# Designing a minibinder against a polyketide cyclase/dehydrase/lipid transport protein

The target was a polyketide cyclase/dehydrase/lipid transport protein from Roseobacteraceae, possibly a single domain of it. Its site combined a methionine-rich hydrophobic surface, formed by helices and loops, with several basic side chains.

Target sequence: MAEVTTKRTINAPAEEVWASLDDYAHIATWNPNITGSRLMPGSSETGLGAMRQCDLKADGSQYLRERISEYVPGRKLVIDIYETTMPMKNMVGVFEVRPLGPNRSELSFSMRFTPPMGPVGLLMLPMMKPKLRRLMAKVVEGNAQHVERAAA

Starting binder, 70 residues: MNKKKKKKKKKLSPEEKERRFQLALKKFKPDYDLAVAILKAEGMSSEEAERLVYALMRYIYYFFEDLDED

Folding the sequences together gives this model.
Amino acid sequence: MAEVTTKRTINAPAEEVWASLDDYAHIATWNPNITGSRLMPGSSETGLGAMRQCDLKADGSQYLRERISEYVPGRKLVIDIYETTMPMKNMVGVFEVRPLGPNRSELSFSMRFTPPMGPVGLLMLPMMKPKLRRLMAKVVEGNAQHVERAAA
Amino acid sequence: MNKKKKKKKKKLSPEEKERRFQLALKKFKPDYDLAVAILKAEGMSSEEAERLVYALMRYIYYFFEDLDED
């Protein structure tokens, strides 16, 4: 099991950062890696068990299907990626929001995963992790820009 | 705010993408060789092991490169 974590200080109240994550269907509005997003049929709007599809390419060829597996309002969102075209298995995304002050917060984003092909896939991690880290850094940076613009 | 903000990323030609992949393959050659050795130790032929590891590295590299390009 491999893990990559990125963090970003955001000049906004923790409640506003949380609200952006809790707007589960609309992650594409702030995550630049996601070209489109929508709830799966029958999903609740948010909360434990809510399910969405996130497209990584506009033509739908690359995507993530995700379910909230842990939901701590205002603080933590754990997302199981149960179907994906990414070259990784058993993916779990974790968002955590920590207040630093009335107008400052920290957003943490972690991705846990198993590389493909067992021991052979482990040897690909030195190539994979920096690329994944760059993608994940865009996520927290995009959230910060989105939330900070709304707070201005 | 004296600087213009512009997108700096350019779409890479297929030839430039391949060149960058070949450079990555050279950089990660020790990992490639060890992965091939593991598959051979498990009974795979040299030809099959090399093709599989090459295909895996290529798939992973291009997957992330295509996403990061935008």
């Amino acid at each position: 099991m491999a893990e990559v974590t990125t963090k970003r200080t955001i000049n906004a109240p923790a409640e506003e950062v949380w609200a952006s994550l809790d707007d589960y269907a609309h992650i594409a509005t702030w995550n630049p890696n996601i070209t489109g997003s929508r709830l799966m049929p029958g999903s609740s709007e948010t909360g434990l068990g809510a399910m969405r599809q996130c497209d990584l390419k506009a033509d739908g060829s690359q995507y993530l299907r995700e379910r909230i597996s842990e939901y701590v309002p205002g603080r933590k969102l754990v997302i199981d990626i149960y179907e994906t075209t990414m070259p990784m298995k058993n993916m779990v995304g974790v968002f955590e929001v920590r207040p630093l002050g009335p107008n400052r917060s920290e957003l943490s984003f972690s991705m846990r995963f198993t590389p493909p092909m067992g021991p052979v896939g482990l040897l690909m991690l030195p190539m994979m992790k920096p690329k994944l880290r760059r993608l994940m850094a865009k996520v927290v940076e995009g959230n910060a820009q989105h939330v900070e613009r709304a707070a201005a | 705010m004296n600087k213009k903000k512009k997108k700096k990323k350019k779409k890479l030609s297929p030839e430039e993408k391949e060149r960058r992949f070949q450079l990555a393959l050279k950089k990660f050659k020790p990992d490639y060789d060890l992965a091939v050795a593991i598959l051979k130790a498990e009974g795979m032929s040299s030809e099959e092991a090399e093709r599989l590891v090459y295909a895996l590295m290529r798939y992973i590299y291009y997957f992330f490169e295509d996403l990061d390009e935008d």

The binder laid two helices against the site, the second running from the target's Met117, past Pro87 and Met128, toward Lys138. All structures and binding outcomes here were computational predictions, not experimental measurements. Each step changed the reference, meaning the best design up to that point.

## Step 1: L39Y + I60V

Binder Leu39 touched the target's Val120, while Ile60 sat among its Pro87, Met124, Met127 and Met128. Predicted binding was much weaker with this pair. Tyr39 still met Val120, but Val60 no longer reached Met124, and binder Tyr59 lost a hydrogen bond to the target's Thr85 backbone. Valine may have underfilled its space, although either change could have been responsible.

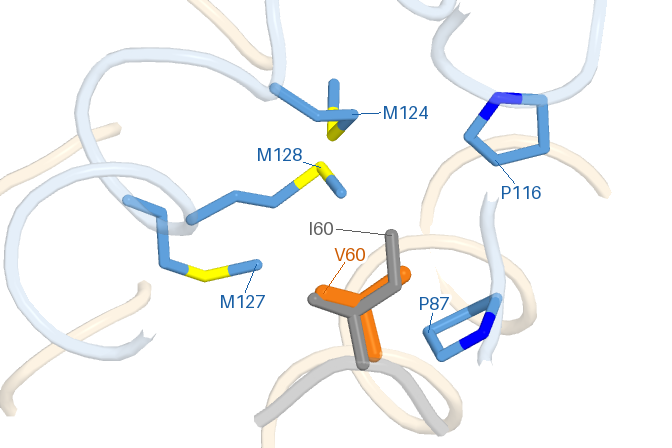
I60V beside Pro87, Met124, Met127 and Met128, with the old side chain gray, the new one orange and target residues blue. Dashes in these pictures mark polar contacts in a single prediction; the text goes by what most predictions agree on, which may be fewer bonds.

## Step 2: A35P

Ala35, in the binder's first helix, only grazed the target's Val120, Leu123 and Met124. The proline variant came out far behind in the prediction and could not be placed reliably. Proline lacks a backbone amide hydrogen, so it probably disrupted the helix.

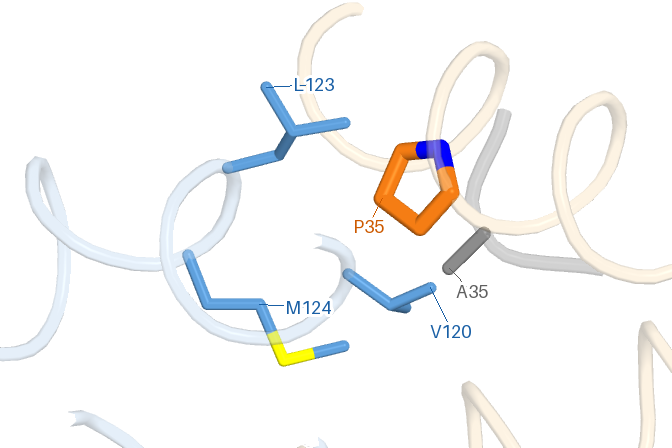
A35P near the target's Val120, Leu123 and Met124.

## Step 3: E65M

Binder Glu65 formed a salt bridge with the target's Lys131. With methionine, the modelled interface deteriorated. Met65 found no lasting partner, and binder Asp31 and Phe64 lost touch with target Leu123 and Leu132, respectively. Removing the charge pair was the likely cost.

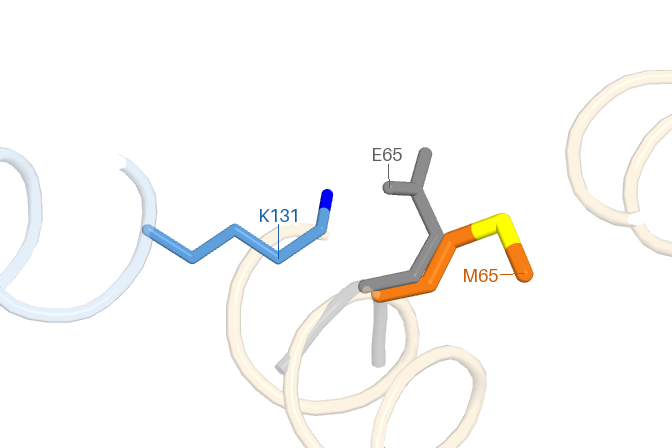
E65M beside the target's Lys131.

## Step 4: F64L

Binder Phe64 lay against the target's Met86, Lys131, Leu132 and Leu135. Leucine made predicted binding stronger, and this design became the reference. Leu64 contacted Met128, Lys131 and Leu132, while binder Asp68 gained a salt bridge to Arg134, contact with Leu135 and a backbone hydrogen bond to Lys138. The smaller side chain may have let the helix end settle closer, outweighing the loss of binder Tyr59's hydrogen bond to Thr85.

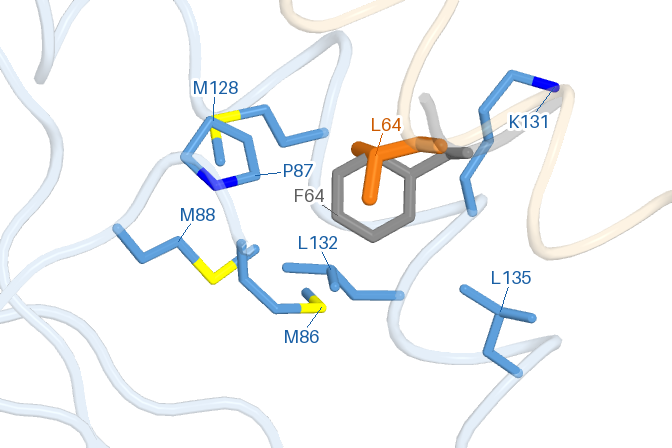
F64L among the target's Met86, Met128, Lys131, Leu132 and Leu135.

## Step 5: K3R

Lys3, in the binder's N-terminal loop, had no persistent contact with the target. Predicted binding was essentially unchanged, and the reference stayed. Arg3 likewise found no partner, as might be expected for a conservative swap away from the site.

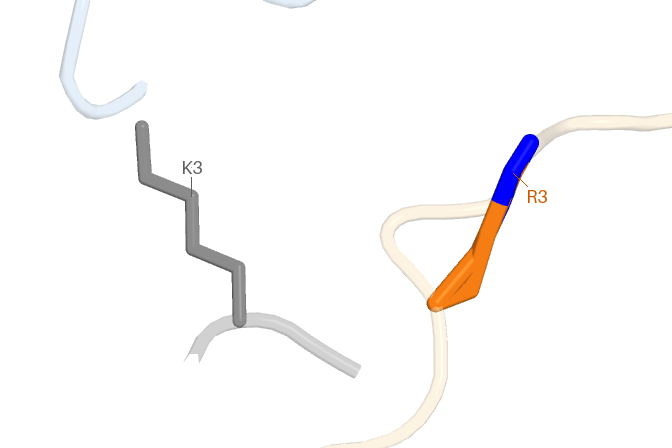
K3R, with the old binder laid onto the new pose and no target residue close enough to be drawn.

## Step 6: L34F

Binder Leu34 rested on the target's Leu123. The modelled interface deteriorated sharply with phenylalanine. Phe34 touched the same residue, so the contacts did not explain the loss.

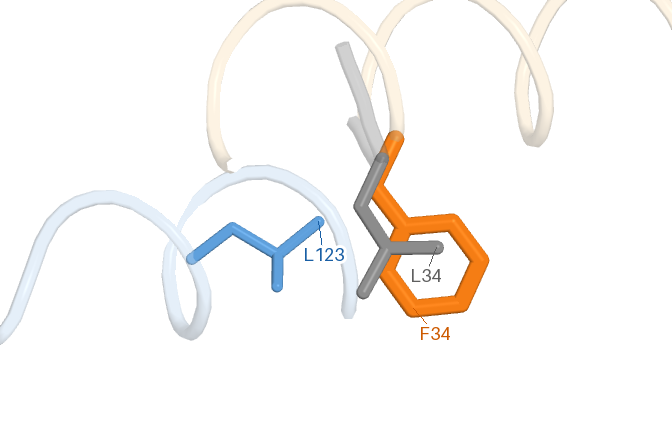
L34F beside the target's Leu123.

## Step 7: L67W

Binder Leu67 contacted the target's Leu56, Met86 and Leu135. Tryptophan came out behind in the prediction. Trp67 kept those partners and also reached the target's Asn33, hydrogen-bonding to its backbone. The bulky ring perhaps fitted less comfortably, a reminder that extra contacts need not improve a design.

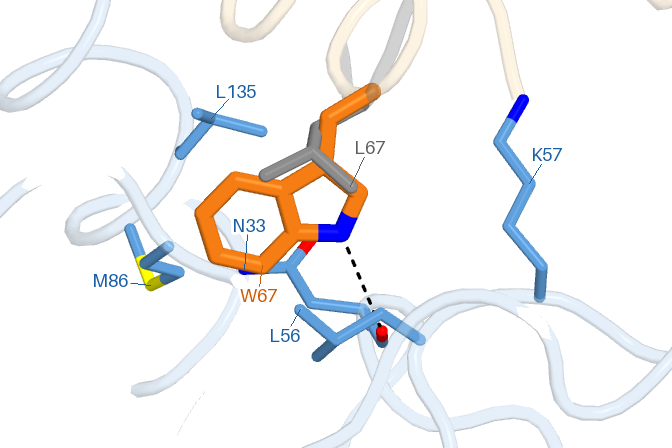
L67W among the target's Asn33, Leu56, Met86 and Leu135.

## Step 8: D70E

The binder's terminal Asp70 lay against the target's Lys57 and formed a salt bridge with it. The prediction for glutamate was about level with the reference, which was retained. Glu70 made the same interactions, suggesting that the chain end could absorb the extra length.

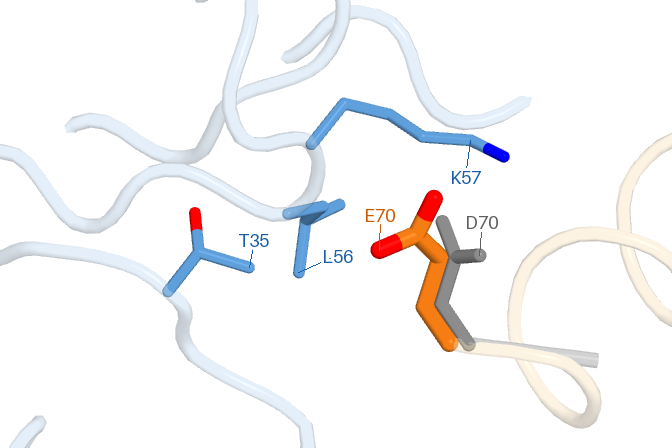
D70E near the target's Thr35, Leu56 and Lys57.

## Step 9: D68Y + D70Q

Binder Asp68 formed salt bridges with the target's Arg134 and Lys138, touched Leu135 and made a backbone hydrogen bond to Lys138; Asp70 paired with Lys57. Replacing both acids left predicted binding much the same, and neither change was kept.

Tyr68 lay against Arg134, Leu135 and Lys138 and retained the backbone bond. Gln70 still touched Lys57 and hydrogen-bonded to the target backbone at Asn33 and Leu56, while binder Asp66 lost its backbone bond to Lys57. The new interactions may have offset the lost ones.

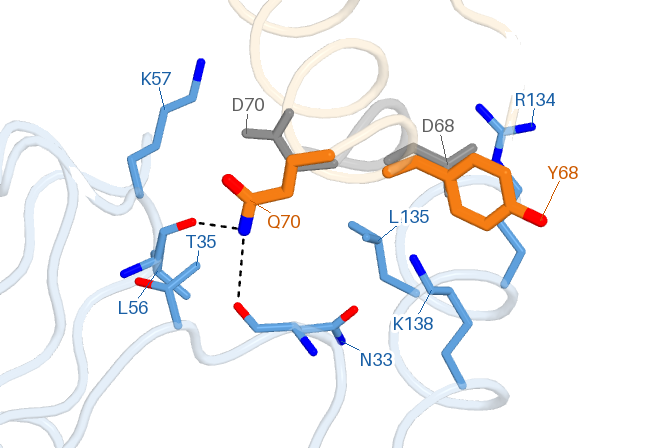
D68Y + D70Q near the target's Asn33, Leu56, Lys57, Arg134, Leu135 and Lys138.

## Step 10: K6T + L56A

Binder Lys6 had no regular partner, whereas binder Leu56 touched the target's Met117. Together the changes made predicted binding far weaker. Thr6 remained unengaged and Ala56 still met Met117, but binder Asp31 lost contact with Leu123. Reduced hydrophobic bulk at position 56 was a plausible cause, though it was not tested alone.

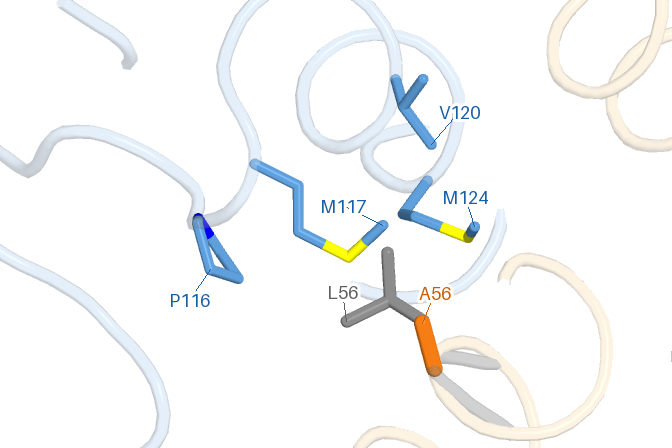
L56A near the target's Pro116, Met117, Val120 and Met124.

## Step 11: I60L

Binder Ile60 was surrounded by the target's Pro87, Met124, Met127 and Met128. With leucine the modelled interface improved, giving a new reference. Leu60 exchanged Met127 for Pro116, and binder Asp68 gained a salt bridge to Lys131, although binder Phe63 lost contact with Thr85. Leucine matches isoleucine in size but branches farther from the backbone, which probably suited both this hollow and the helix.

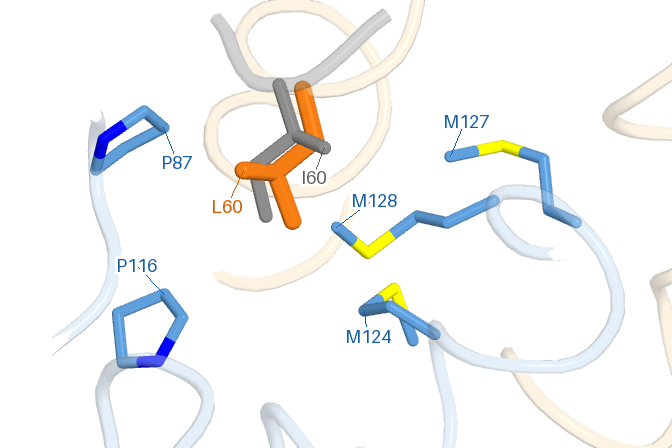
I60L among the target's Pro87, Pro116, Met124, Met127 and Met128.

## Step 12: D68E + D70Q

Binder Asp68 now touched the target's Leu135 and formed salt bridges with Lys131 and Lys138, while Asp70 still paired with Lys57. The double change came out ahead in the prediction and was carried forward.

Glu68 kept the Leu135 contact, bridged to Lys131 and Arg134, and made a backbone hydrogen bond to Lys138. Gln70 touched Lys57 without a charge pair, and binder Tyr61 gained contact with Lys131. Glutamate's longer reach may have suited the basic patch, but the gain could not be assigned to either change alone.

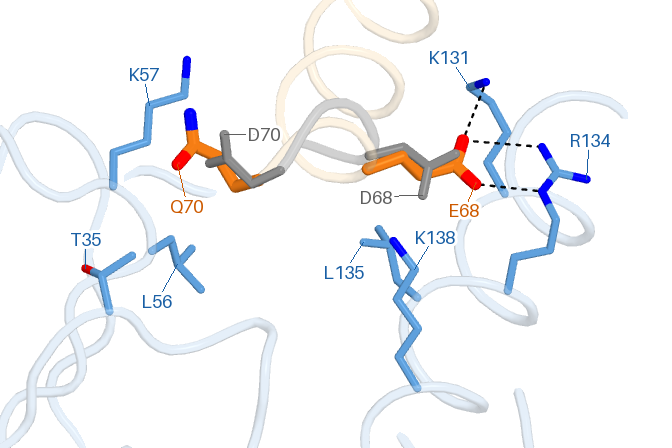
D68E + D70Q near the target's Lys57, Lys131, Arg134, Leu135 and Lys138.

## Step 13: L60Y + E68P

Binder Leu60 contacted the target's Pro87, Pro116, Met124 and Met128, and Glu68 engaged its Lys131, Arg134, Leu135 and Lys138. This variant fell far behind in the prediction, with no dependable binding arrangement. Tyrosine may have crowded the hydrophobic hollow, while proline removed a charge and may have distorted the helix end.

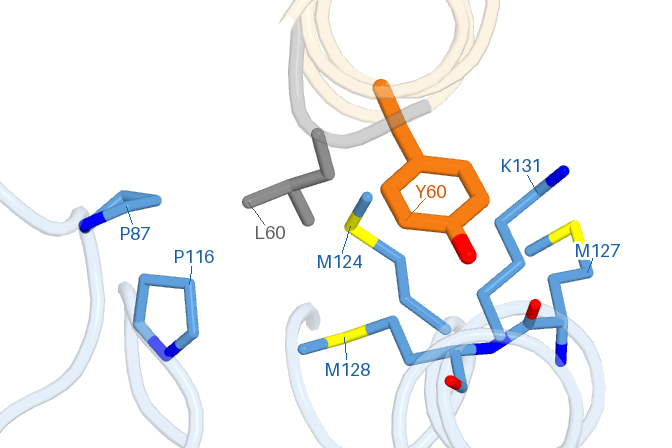
L60Y near the target's Pro87, Pro116, Met124 and Met128.

## Step 14: L56E

In the reference, binder Leu56 lay against the target's Met117 and Met124. Glutamate weakened predicted binding greatly. Glu56 kept only Met117, and a new contact between binder Ile38 and Val120 did not compensate. A carboxylate beside methionines would probably shed water without finding a countercharge. Together with step 10, this suggested a need for a substantial nonpolar side chain.

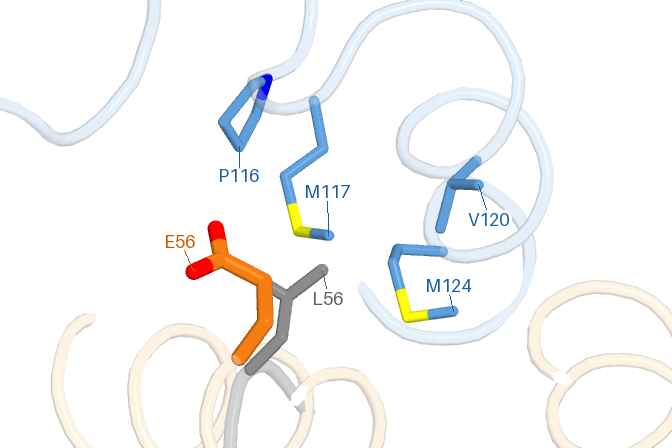
L56E near the target's Pro116, Met117, Val120 and Met124.

## Step 15: L60Y

Binder Leu60, nestled among the target's Pro87, Pro116, Met124 and Met128, was now replaced on its own. The modelled interface deteriorated severely. Tyr60 retained all those partners and even hydrogen-bonded to the Pro87 backbone, but its ring and hydroxyl were probably too bulky and polar for the space. This change thus caused a large loss even without the proline of step 13.

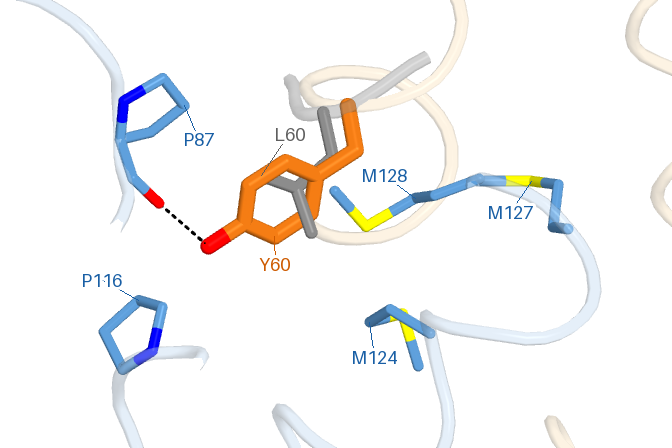
L60Y among the target's Pro87, Pro116, Met124, Met127 and Met128.

## Step 16: L39W + L60F

Binder Leu39 touched the target's Val120, and Leu60 occupied the hollow between Pro87, Pro116, Met124 and Met128. Predicted binding was weaker with the two aromatics. Phe60 kept the same neighbors, while Trp39 added Met117, which binder Leu52 no longer touched. Binder Ala35 and Ile38 gained contact with Val120. Either ring could have disturbed the fit.

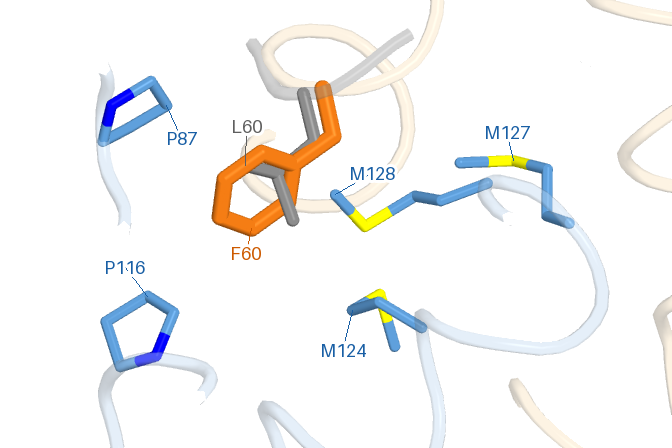
L60F among the target's Pro87, Pro116, Met124, Met127 and Met128.

## Step 17: D31Q + L64K

Binder Asp31 touched the target's Leu123, and Leu64 contacted its Met128, Lys131 and Leu132. The pair came out far behind in the prediction, and the binder's placement was uncertain. Lysine would bring positive charge to a hydrophobic spot beside the target's Lys131, a likely penalty, although D31Q may also have contributed.

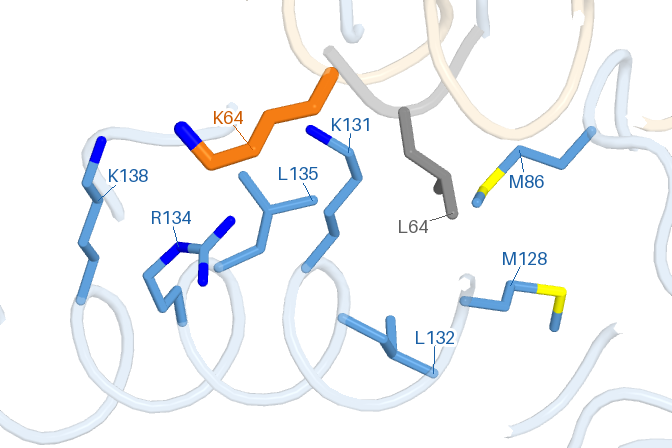
L64K near the target's Met128, Lys131, Leu132 and Arg134.

## What this target wants from a binder

The best design was the reference from step 12, carrying I60L + F64L + D68E + D70Q. Its interface was modelled with confidence, and its predicted binding was much stronger than that of the starting binder.

Final sequence: MNKKKKKKKKKLSPEEKERRFQLALKKFKPDYDLAVAILKAEGMSSEEAERLVYALMRYLYYFLEDLEEQ

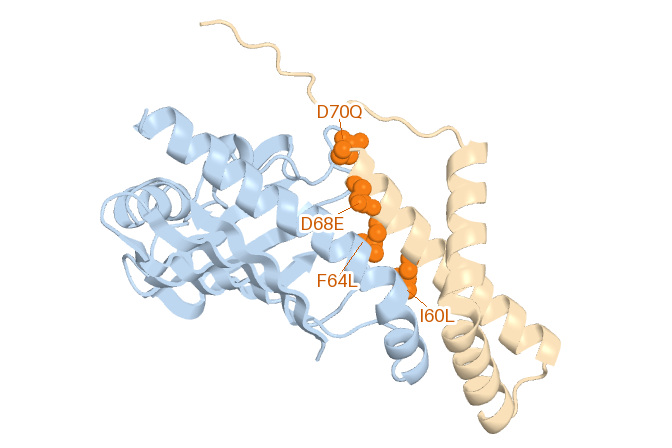
The final complex, with the target pale blue, the binder pale orange and side chains that differ from the start shown as orange spheres.

The predictions favored medium-sized aliphatic side chains along the binder's second helix: Leu56 against the target's Met117 and Met124, Leu60 between Pro87 and Met128, Leu64 beside Leu132, and Leu67 against Met86 and Leu135. On the first helix, they favored keeping Leu34 and Ala35 next to target Leu123; Leu39, against Val120, was only replaced alongside other changes.

Facing the target's Lys131 and Arg134, the best design carried the acids Glu65 and Glu68, although the evidence for needing a charge was clearer at position 65. Binder positions 3 and 70 appeared tolerant.

The predictions disfavored proline within the helices, charge at the hydrophobic position 56 and probably 64, and aromatic rings in place of the interface leucines, even when those rings added hydrogen bonds.